An arginine in a helix near the beginning of the target's chain was the most distinctive residue of this binding site. Its long aliphatic stem offered a surface to lean on, and its guanidinium tip offered positive charge and hydrogen-bond donors. The target was an integrase from an unclassified Mesorhizobium, possibly just one domain of it, and the binder was a nanobody, numbered here sequentially along its chain. All structures and binding effects described here, however plausible, are predictions rather than measurements.

Target sequence: MSKRDRELITELKAVLISQQYSPVVIRNYCAYAQEFLDCLAQRKILVADVTKARVERYLCDAIALFRRHRGRRPGPRWQQIPCAGIHALLRLVQGQWPPAPKATCAADALRFTICDEYETWLREERGFARPSIDAFLSEARHFLAWQLERCGANDLRIWASATSTGIWTCVR

Starting nanobody: EVKLVESGGGLVQPGGSLRLSCAASGSLASINIVGWYRQTPGKQRDLVADISSSGSTEYGDSVKGRFTISRDNTKNTVYLQMNSLKPEDTAVYYCYGLRYGKGAYWGQGTQVTVSS

Folding the sequences together gives this model.
Amino acid sequence: MSKRDRELITELKAVLISQQYSPVVIRNYCAYAQEFLDCLAQRKILVADVTKARVERYLCDAIALFRRHRGRRPGPRWQQIPCAGIHALLRLVQGQWPPAPKATCAADALRFTICDEYETWLREERGFARPSIDAFLSEARHFLAWQLERCGANDLRIWASATSTGIWTCVR
Amino acid sequence: EVKLVESGGGLVQPGGSLRLSCAASGSLASINIVGWYRQTPGKQRDLVADISSSGSTEYGDSVKGRFTISRDNTKNTVYLQMNSLKPEDTAVYYCYGLRYGKGAYWGQGTQVTVSS
């Protein structure tokens, strides 16, 4: 393990702690991120250059190795922890991972913006842990889809203004 | 946003020395890892040396003991002192920076040629 890979794992651990993950989850994510970095080093692939296709190939190869070693397929959830660990590493390095869905219209772009600002507010102003933020975002997505269906894009501009001013309260 | 500009490349005889410079347009202190890769035609880029924001250095095996990387945050510049140069050191040298959350930055490269 190179000095740079060791430093990156140390930083990943610090970020996961700040995001209030449990110690067991942090240990597992860092272990899988390290295995991924070792694979990249063997192939001389810079972590900053990693693509979705590279991650998908790595995970397919890991399933194949599991089958050779165990004589059976891993369970459906076996991949979730390695995938989450690798994604956390790539977010640390590249800023966003996986890539955001591409907006197909102005209403999509507005809804994505509102949710991004709401997520930021939940994290930075309210200090919620990641699982709680995910639950709130799921509810916000349902509400914004309902609001758009009934009232159109102009009412979403009102919501965007509210998120910019931090008026995310139970008034809604 | 950071731009990296290399300078100091050129032609030198075997056994000679060169000093490469990499000037950062933004704050060098904001870059977590900065250093040098080199590439010869038809080959992958290879690590030459890098230095972290804490001052920790790493060197490629073929250059250990001959090359020294350093950084000067007041000049926003990273230096590579190359001594005891060999024909095998002939390559395009690229400055490289990694900023967590922003990805990698590459310079346009500077040619180093070691030849009699």
């Amino acid at each position: 393990m190179s000095k740079r890979d060791r430093e990156l794992i140390t930083e990943l651990k610090a970020v996961l702690i700040s995001q209030q993950y449990s110690p067991v989850v942090i240990r597992n994510y860092c272990a899988y991120a390290q295995e991924f970095l070792d694979c990249l080093a063997q192939r001389k692939i810079l972590v900053a250059d990693v693509t979705k296709a590279r991650v998908e190939r790595y995970l397919c190869d890991a399933i194949a190795l599991f089958r050779r070693h165990r004589g059976r397929r891993p369970g459906p959830r076996w991949q979730q922890i390695p995938c989450a660990g690798i994604h956390a590493l790539l977010r640390l390095v590249q800023g966003q991972w996986p890539p955001a869905p591409k907006a197909t219209c102005a209403a999509d772009a507005l809804r994505f913006t509102i949710c991004d600002e709401y997520e930021t507010w939940l994290r930075e102003e309210r200090g919620f842990a990641r699982p709680s933020i995910d639950a709130f975002l799921s509810e916000a997505r349902h509400f914004l889809a309902w609001q758009l269906e009934r009232c159109g894009a102009n009412d979403l501009r009102i919501w965007a203004s509210a998120t910019s001013t931090g008026i995310w309260t139970c008034v809604r | 946003e950071v731009k990296l500009v290399e300078s100091g490349g050129g032609l030198v005889q075997p056994g000679g020395s060169l000093r490469l410079s990499c000037a950062a347009s933004g704050s060098l202190a904001s870059i977590n890892i900065v250093g040098w890769y080199r590439q010869t035609p038809g080959k992958q880029r290879d690590l030459v040396a890098d230095i972290s924001s804490s001052g920790s250095t790493e060197y490629g095996d073929s250059v250990k003991g001959r090359f020294t990387i350093s950084r000067d945050n007041t000049k926003n510049t990273v230096y590579l002192q190359m001594n005891s140069l060999k024909p095998e050191d002939t390559a395009v040298y690229y400055c490289y920076g990694l900023r967590y959350g922003k990805g990698a930055y590459w310079g346009q490269g500077t040619q180093v040629t070691v030849s009699s």

The arginine, R4, was surrounded by the nanobody's I33 from CDR1 and D50, S56 and E58 from CDR2, while the binder's T57 made a backbone hydrogen bond to the neighboring K3. In CDR3, Y100 rested on the target's L8, E11 and L92, and G101 and G103 bonded to the target's main chain. From the framework, Y37 and W106 covered the target's L46, and Q44 and D46 met its K44. Each mutant was compared with the parent sequence, meaning the best design at the time.

The first mutant was S52L/R99W. S52, in CDR2, had grazed the target's R4 and E7, and R99, in CDR3, had grazed its V93. Once these mutations were made, the binder was predicted to grip the target more loosely than the parent sequence did. No reliable bound arrangement emerged. Both positions had exchanged a polar side chain for a hydrophobic one, and leucine may have been a poor neighbor for two charged residues, though either change could have been responsible.

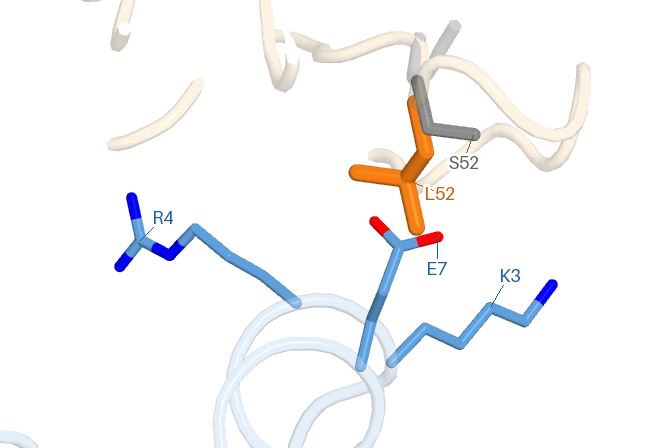
S52L beside the target's K3, R4 and E7, with the old side chain in gray, the new one in orange and target residues in blue. In every panel, a dashed line is a polar contact in that particular model; the text counts only contacts that most of the models share.

In E58S/G103I, the glutamate had lain against the target's R4, and the glycine had shared a main-chain hydrogen bond with its V93. In terms of binding, the pair presumably made the nanobody far inferior to the parent sequence. The complex could not be modeled with confidence. Serine may have been too short to cover the arginine, while isoleucine added bulk where two backbones approached closely.

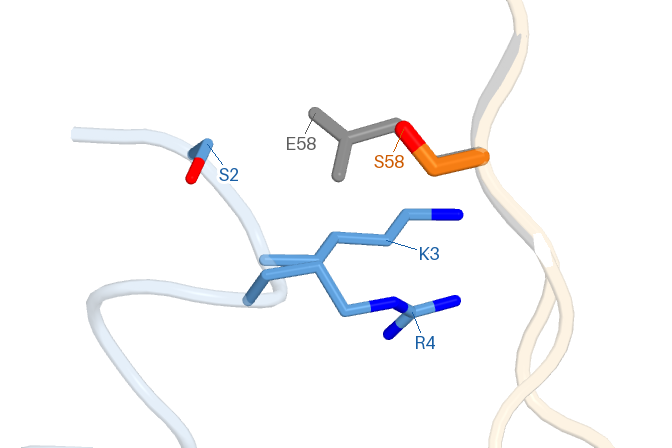
E58S, laid onto the earlier design's pose, near the target's S2, K3 and R4.

S56T/Y96F altered a CDR2 serine that had hydrogen-bonded to the target's R4 through both backbone and side chain, and a tyrosine at the base of CDR3 that had brushed its L46. When modeled, the mutations appeared to impair binding severely. The mutant's position on the target was left uncertain. The chemical changes were small, a methyl added and a hydroxyl removed, so the contacts offered little explanation, although branching at position 56 may have disturbed the bonds to R4.

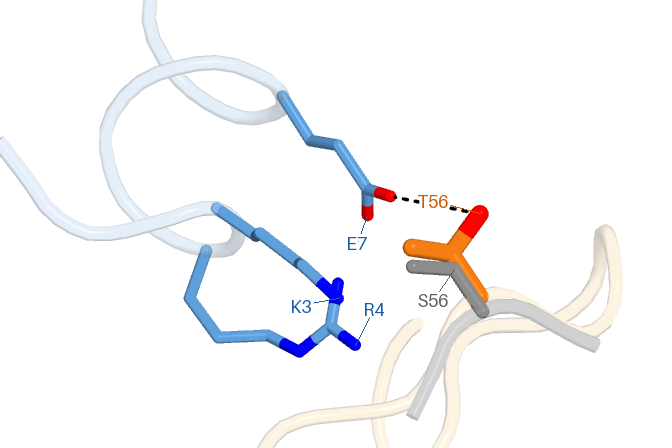
S56T with the target's K3, R4 and E7.

S52E/G103L replaced the serine lying lightly against the target's R4 and E7, together with the glycine bonded to its V93. With these mutations, computed binding came out much weaker than for the parent sequence. No dependable pose was found. A glutamate at 52 might have attracted R4 but also been repelled by E7, and leucine at 103 may have crowded the main-chain contact.

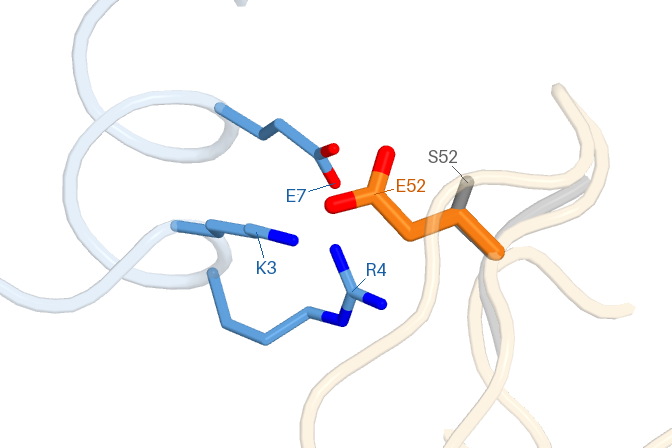
S52E, superimposed on the earlier pose, with the target's K3, R4 and E7.

I33Q/S56Y changed two neighbors of the target's R4: the isoleucine that packed against it and the serine that hydrogen-bonded to it. For this variant, predicted affinity fell steeply relative to the parent sequence. Its binding mode was unresolved. Glutamine gave up a compact hydrophobic surface, and tyrosine carried its hydroxyl much farther out than serine did, so either could have disrupted the arginine's surroundings.

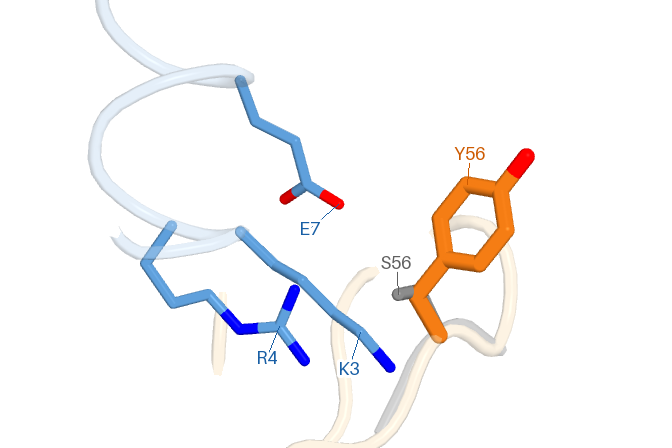
S56Y, placed on the earlier design's pose, beside the target's K3, R4 and E7.

In D50S/S52A, the aspartate had packed against the target's R4 and formed a salt bridge with it, whereas the serine had only skimmed R4 and E7. Once both were replaced, the binder was expected to hold the target far more loosely than the parent sequence did. There was no trustworthy complex to inspect. Loss of the arginine's charge partner was the likelier cause, but D50S was never examined alone.

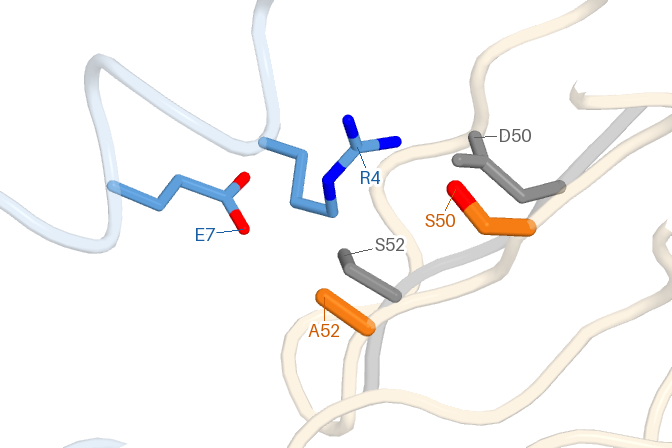
D50S and S52A with the target's R4 and E7.

E58S/G103E again exchanged the glutamate resting on the target's R4 and the glycine bonded to its V93. As a binder, this mutant was presumably much inferior to the parent sequence. It too lacked a convincing pose. A charged side chain at 103 had fared like the hydrophobic ones, which suggested a problem of space or backbone shape, although each had been accompanied by another mutation.

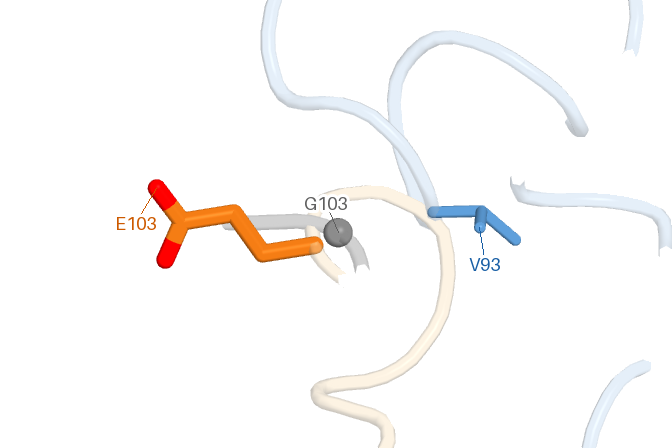
G103E, overlaid on the earlier pose, next to the target's V93.

S52N/G101W combined a change at the serine near the target's R4 and E7 with one at a CDR3 glycine that had bonded to the main chain of its L92 and V93. In the model, the pair appeared to enhance binding, and this mutant became the parent sequence. N52 formed a hydrogen bond to E7. W101 kept the backbone bond to L92, though not the one to V93, and laid its ring against the target's V15, R91 and L92. A neutral amide probably suited a spot between opposite charges, and the indole covered a largely nonpolar patch that glycine could not reach. How the gain was divided between them remained unknown.

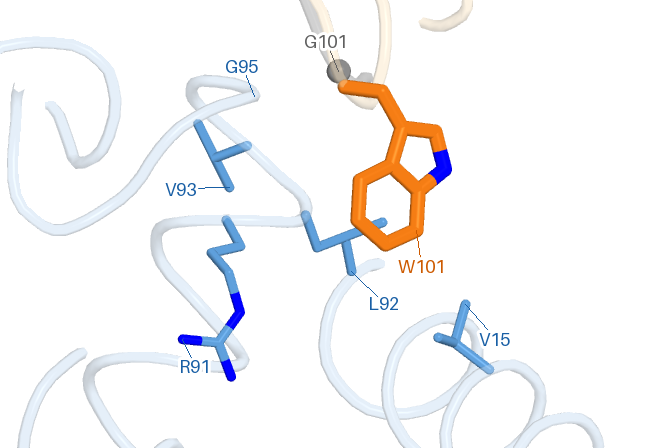
G101W with the target's V15, R91, L92, V93 and G95.

E58Y was a single mutation at a glutamate that, in the new parent sequence, packed against the target's K3 and R4 and formed a salt bridge with R4. With tyrosine there, predicted binding came out far weaker. The nanobody could no longer be placed reliably. Aromatic rings often stack well on arginine, but this one may have been too broad and rigid for the space.

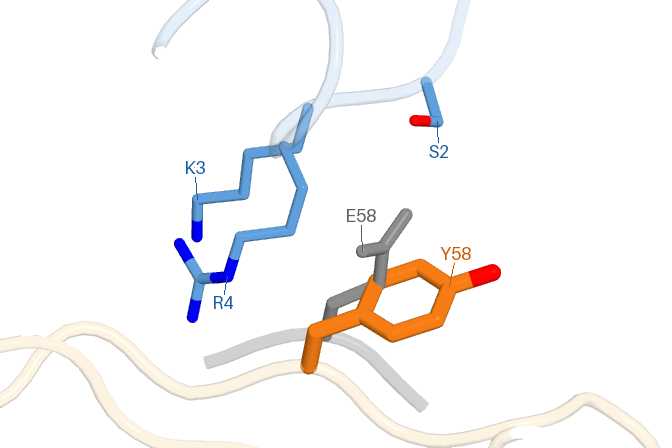
E58Y beside the target's S2, K3 and R4.

G103I was then made alone, at the glycine whose backbone bonded to the target's V93. For this variant, computed affinity dropped sharply relative to the parent sequence. No well-defined complex resulted, so isoleucine at 103 was sufficient to do the damage. Glycine allows close approach and unusual backbone angles, and a need for either would fit all the substitutions tried here.

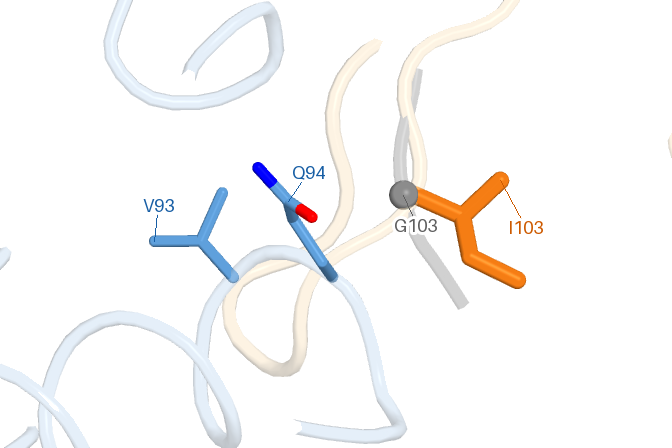
G103I, laid onto the earlier pose, near the target's V93 and Q94.

R99I replaced the CDR3 arginine that had made only marginal contact with the target's V93. Once it was made, the binder was predicted to grip much more loosely than the parent sequence did. The docking became uncertain. So faint a contact did not explain the loss, and the long, charged side chain may instead have mattered to the shape of the loop or to overall electrostatics.

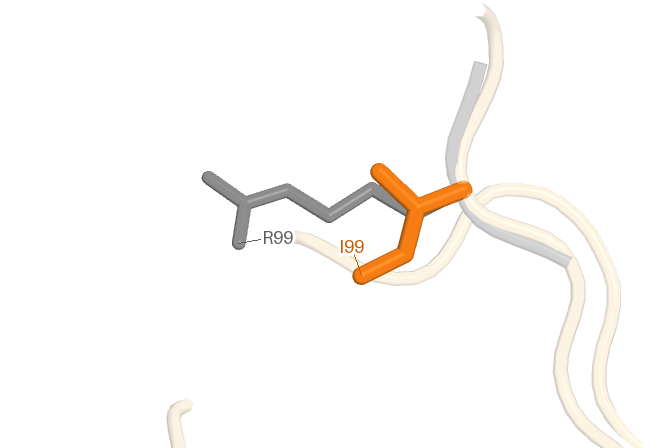
R99I on the earlier design's pose, with no target residue close enough to be drawn.

K102P altered a CDR3 lysine that had skirted the target's V93, Q94 and G95. In binding terms, it presumably left the nanobody far inferior to the parent sequence. No credible pose was obtained. Proline restricts the main chain and lacks an amide hydrogen, and here it fell between W101 and G103, both of which bonded to the target through their backbones. Distortion of that segment was a plausible cause.

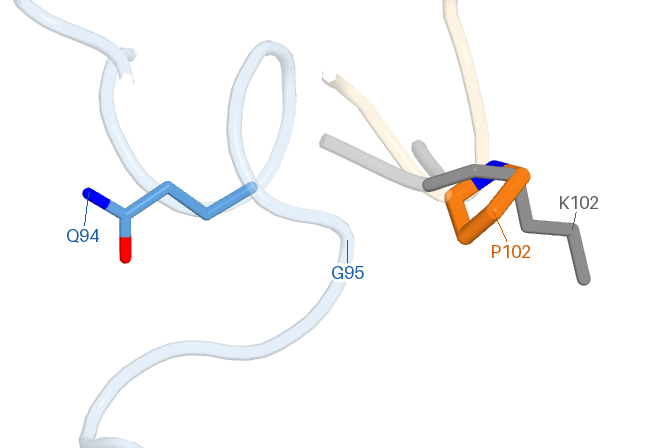
K102P with the target's Q94 and G95.

E58Y/K102T changed the glutamate that met the target's K3 and R4 and the lysine at the edge of its V93, Q94 and G95. The modeled combination appeared to impair binding greatly. Again the complex was poorly defined. Since E58Y alone had behaved this way, little could be learned about threonine at 102 beyond its failure to compensate.

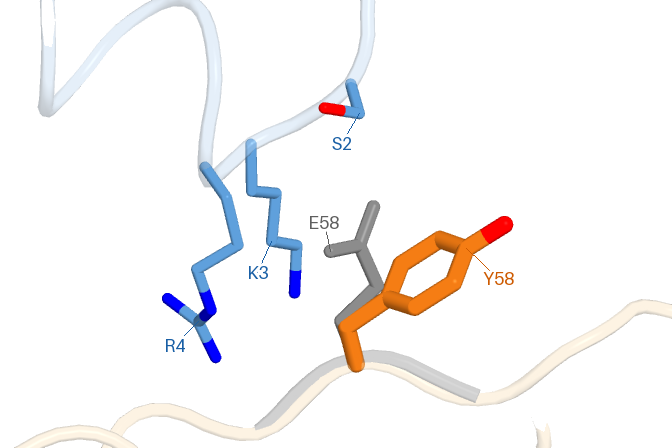
E58Y, superimposed on the earlier pose, with the target's S2, K3 and R4.

E58Q acted on the same glutamate, with its packing against the target's K3 and R4 and its salt bridge to R4. With glutamine, predicted binding came out stronger than for the parent sequence, and the mutation was carried forward. Q58 still lay against R4, although the salt bridge and the K3 contact were gone, and the binder's N52 now packed on R4 as well. Glutamine preserved a length and shape that serine and tyrosine had not, so fit seemed to matter more than charge. With D50 already paired to the arginine, a second carboxylate may have been worth less than the cost of stripping away its water.

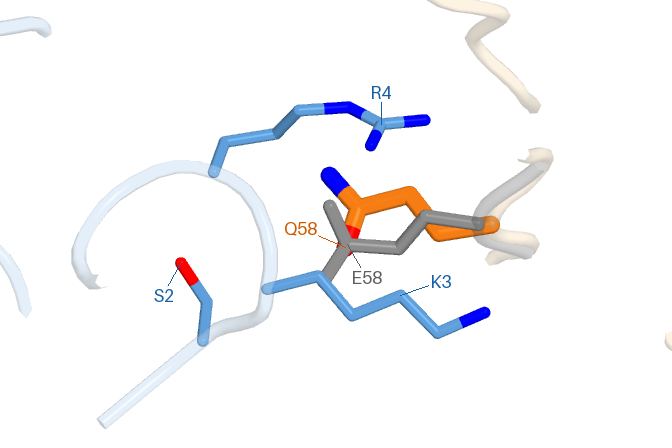
E58Q next to the target's S2, K3 and R4.

In L28I/R99K, the CDR1 leucine had made no steady contact with the target, and the arginine had just reached its V93. For this variant, predicted affinity rose, and it became the parent sequence. I28 remained out of steady contact and K99 still only grazed V93. Elsewhere, the framework's R45 gained a salt bridge to the target's D49, and S56 recovered a hydrogen bond to R4 that had lapsed along the way. The benefit was probably indirect and could not be assigned to either mutation, though lysine did retain the flexibility and charge that tryptophan and isoleucine had lacked at 99.

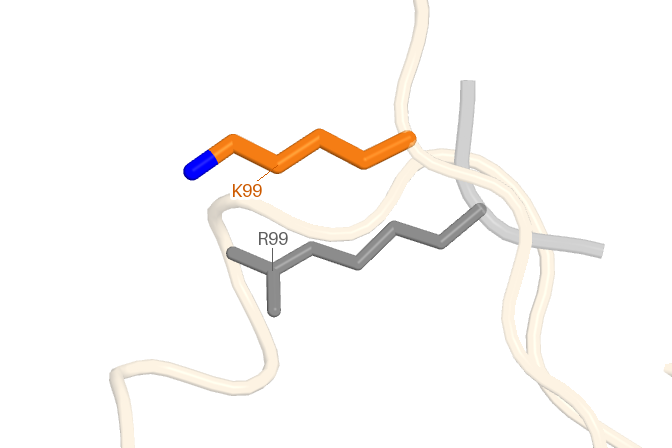
R99K, with no target residue near enough to be drawn.

I51V shortened a CDR2 side chain that had been in glancing contact with the target's R4. Once it was made, the binder was expected to grip about as tightly as the parent sequence, which was retained. V51 touched R4 just as lightly, while the bridge from R45 to the target's D49 and a bond from S56 to R4 disappeared. Their loss at no evident cost suggested that neither was decisive.

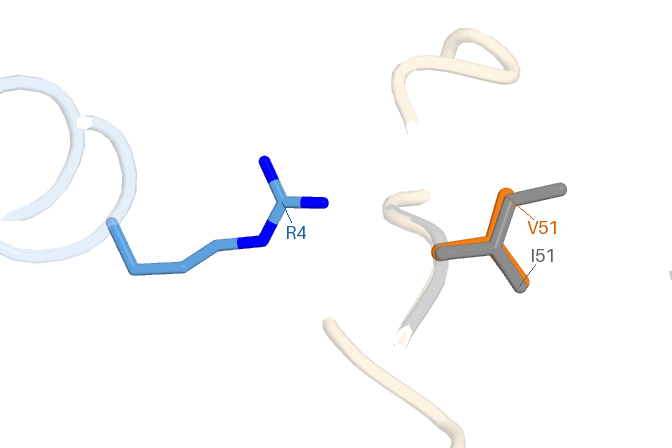
I51V with the target's R4.

A104L enlarged a CDR3 alanine that had brushed the target's A48. For binding, it presumably made the nanobody inferior to the parent sequence. L104 did pack against A48, the binder's L98 came to rest on V93, and W101 gained a hydrogen bond to E11. However, G103 lost its backbone bond to the target's V93, and W106 left its L46. The larger side chain had apparently shifted the loop, trading established contacts for less useful ones.

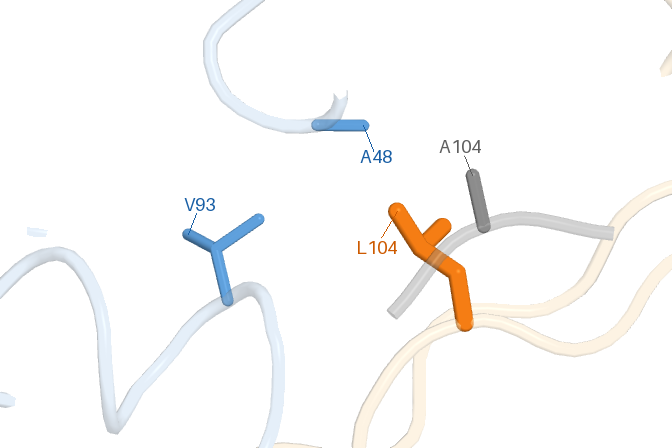
A104L with the target's A48 and V93.

K99Y replaced the lysine at the fringe of the target's V93. In the model, it appeared to impair binding severely, and the parent sequence stood. Y99 still grazed V93, but the bridge from R45 to the target's D49 and a bond from S56 to R4 were lost. I51V had shed the same contacts harmlessly, so they did not explain the decline. The result did fit a preference for a flexible, positively charged residue at 99.

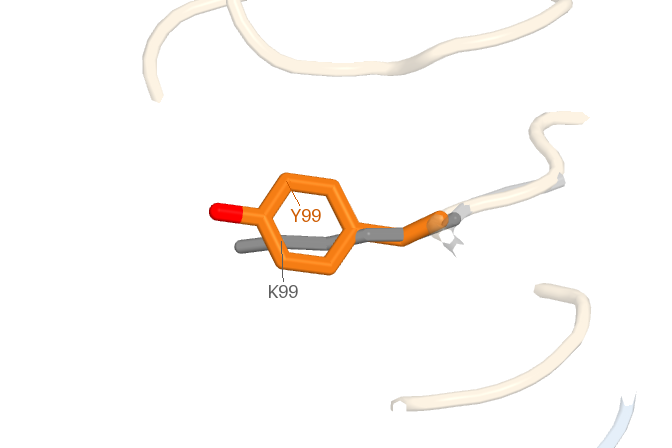
K99Y, with no target residue within drawing range.

The best design overall carried L28I/S52N/E58Q/R99K/G101W. It was predicted to bind far better than the starting nanobody, through a confidently modeled interface.

Final nanobody: EVKLVESGGGLVQPGGSLRLSCAASGSIASINIVGWYRQTPGKQRDLVADINSSGSTQYGDSVKGRFTISRDNTKNTVYLQMNSLKPEDTAVYYCYGLKYWKGAYWGQGTQVTVSS

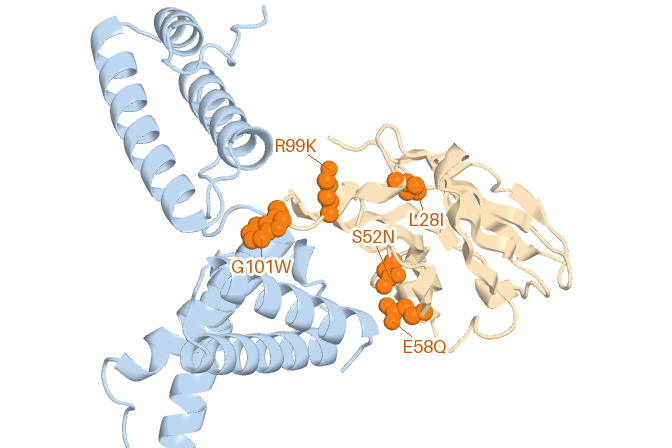
The whole final complex, with the target in pale blue, the binder in pale orange and the side chains that differ from the start as orange spheres.

Taken together, the predictions favored a closely fitted enclosure for the target's R4: hydrophobic I33, acidic D50, a small hydrogen-bonding S56, and neutral amides at 52 and 58, with N52 also reaching E7 and T57 holding K3 through the backbone. In CDR3 they favored aromatic rings at 100 and 101 over the target's L8, E11, V15, R91 and L92, with main-chain bonds to L92 and V93. On the framework side, Y37 and W106 covered the target's L46, and R45 paired with its D49. They also favored arginine or lysine at 99, glycine at 103 and a small residue at 104. The changes to avoid were tyrosine at 58, hydrophobic or aromatic side chains at 99, proline at 102 and added bulk at 103 or 104, with more tentative evidence against disturbing I33, D50 or S56.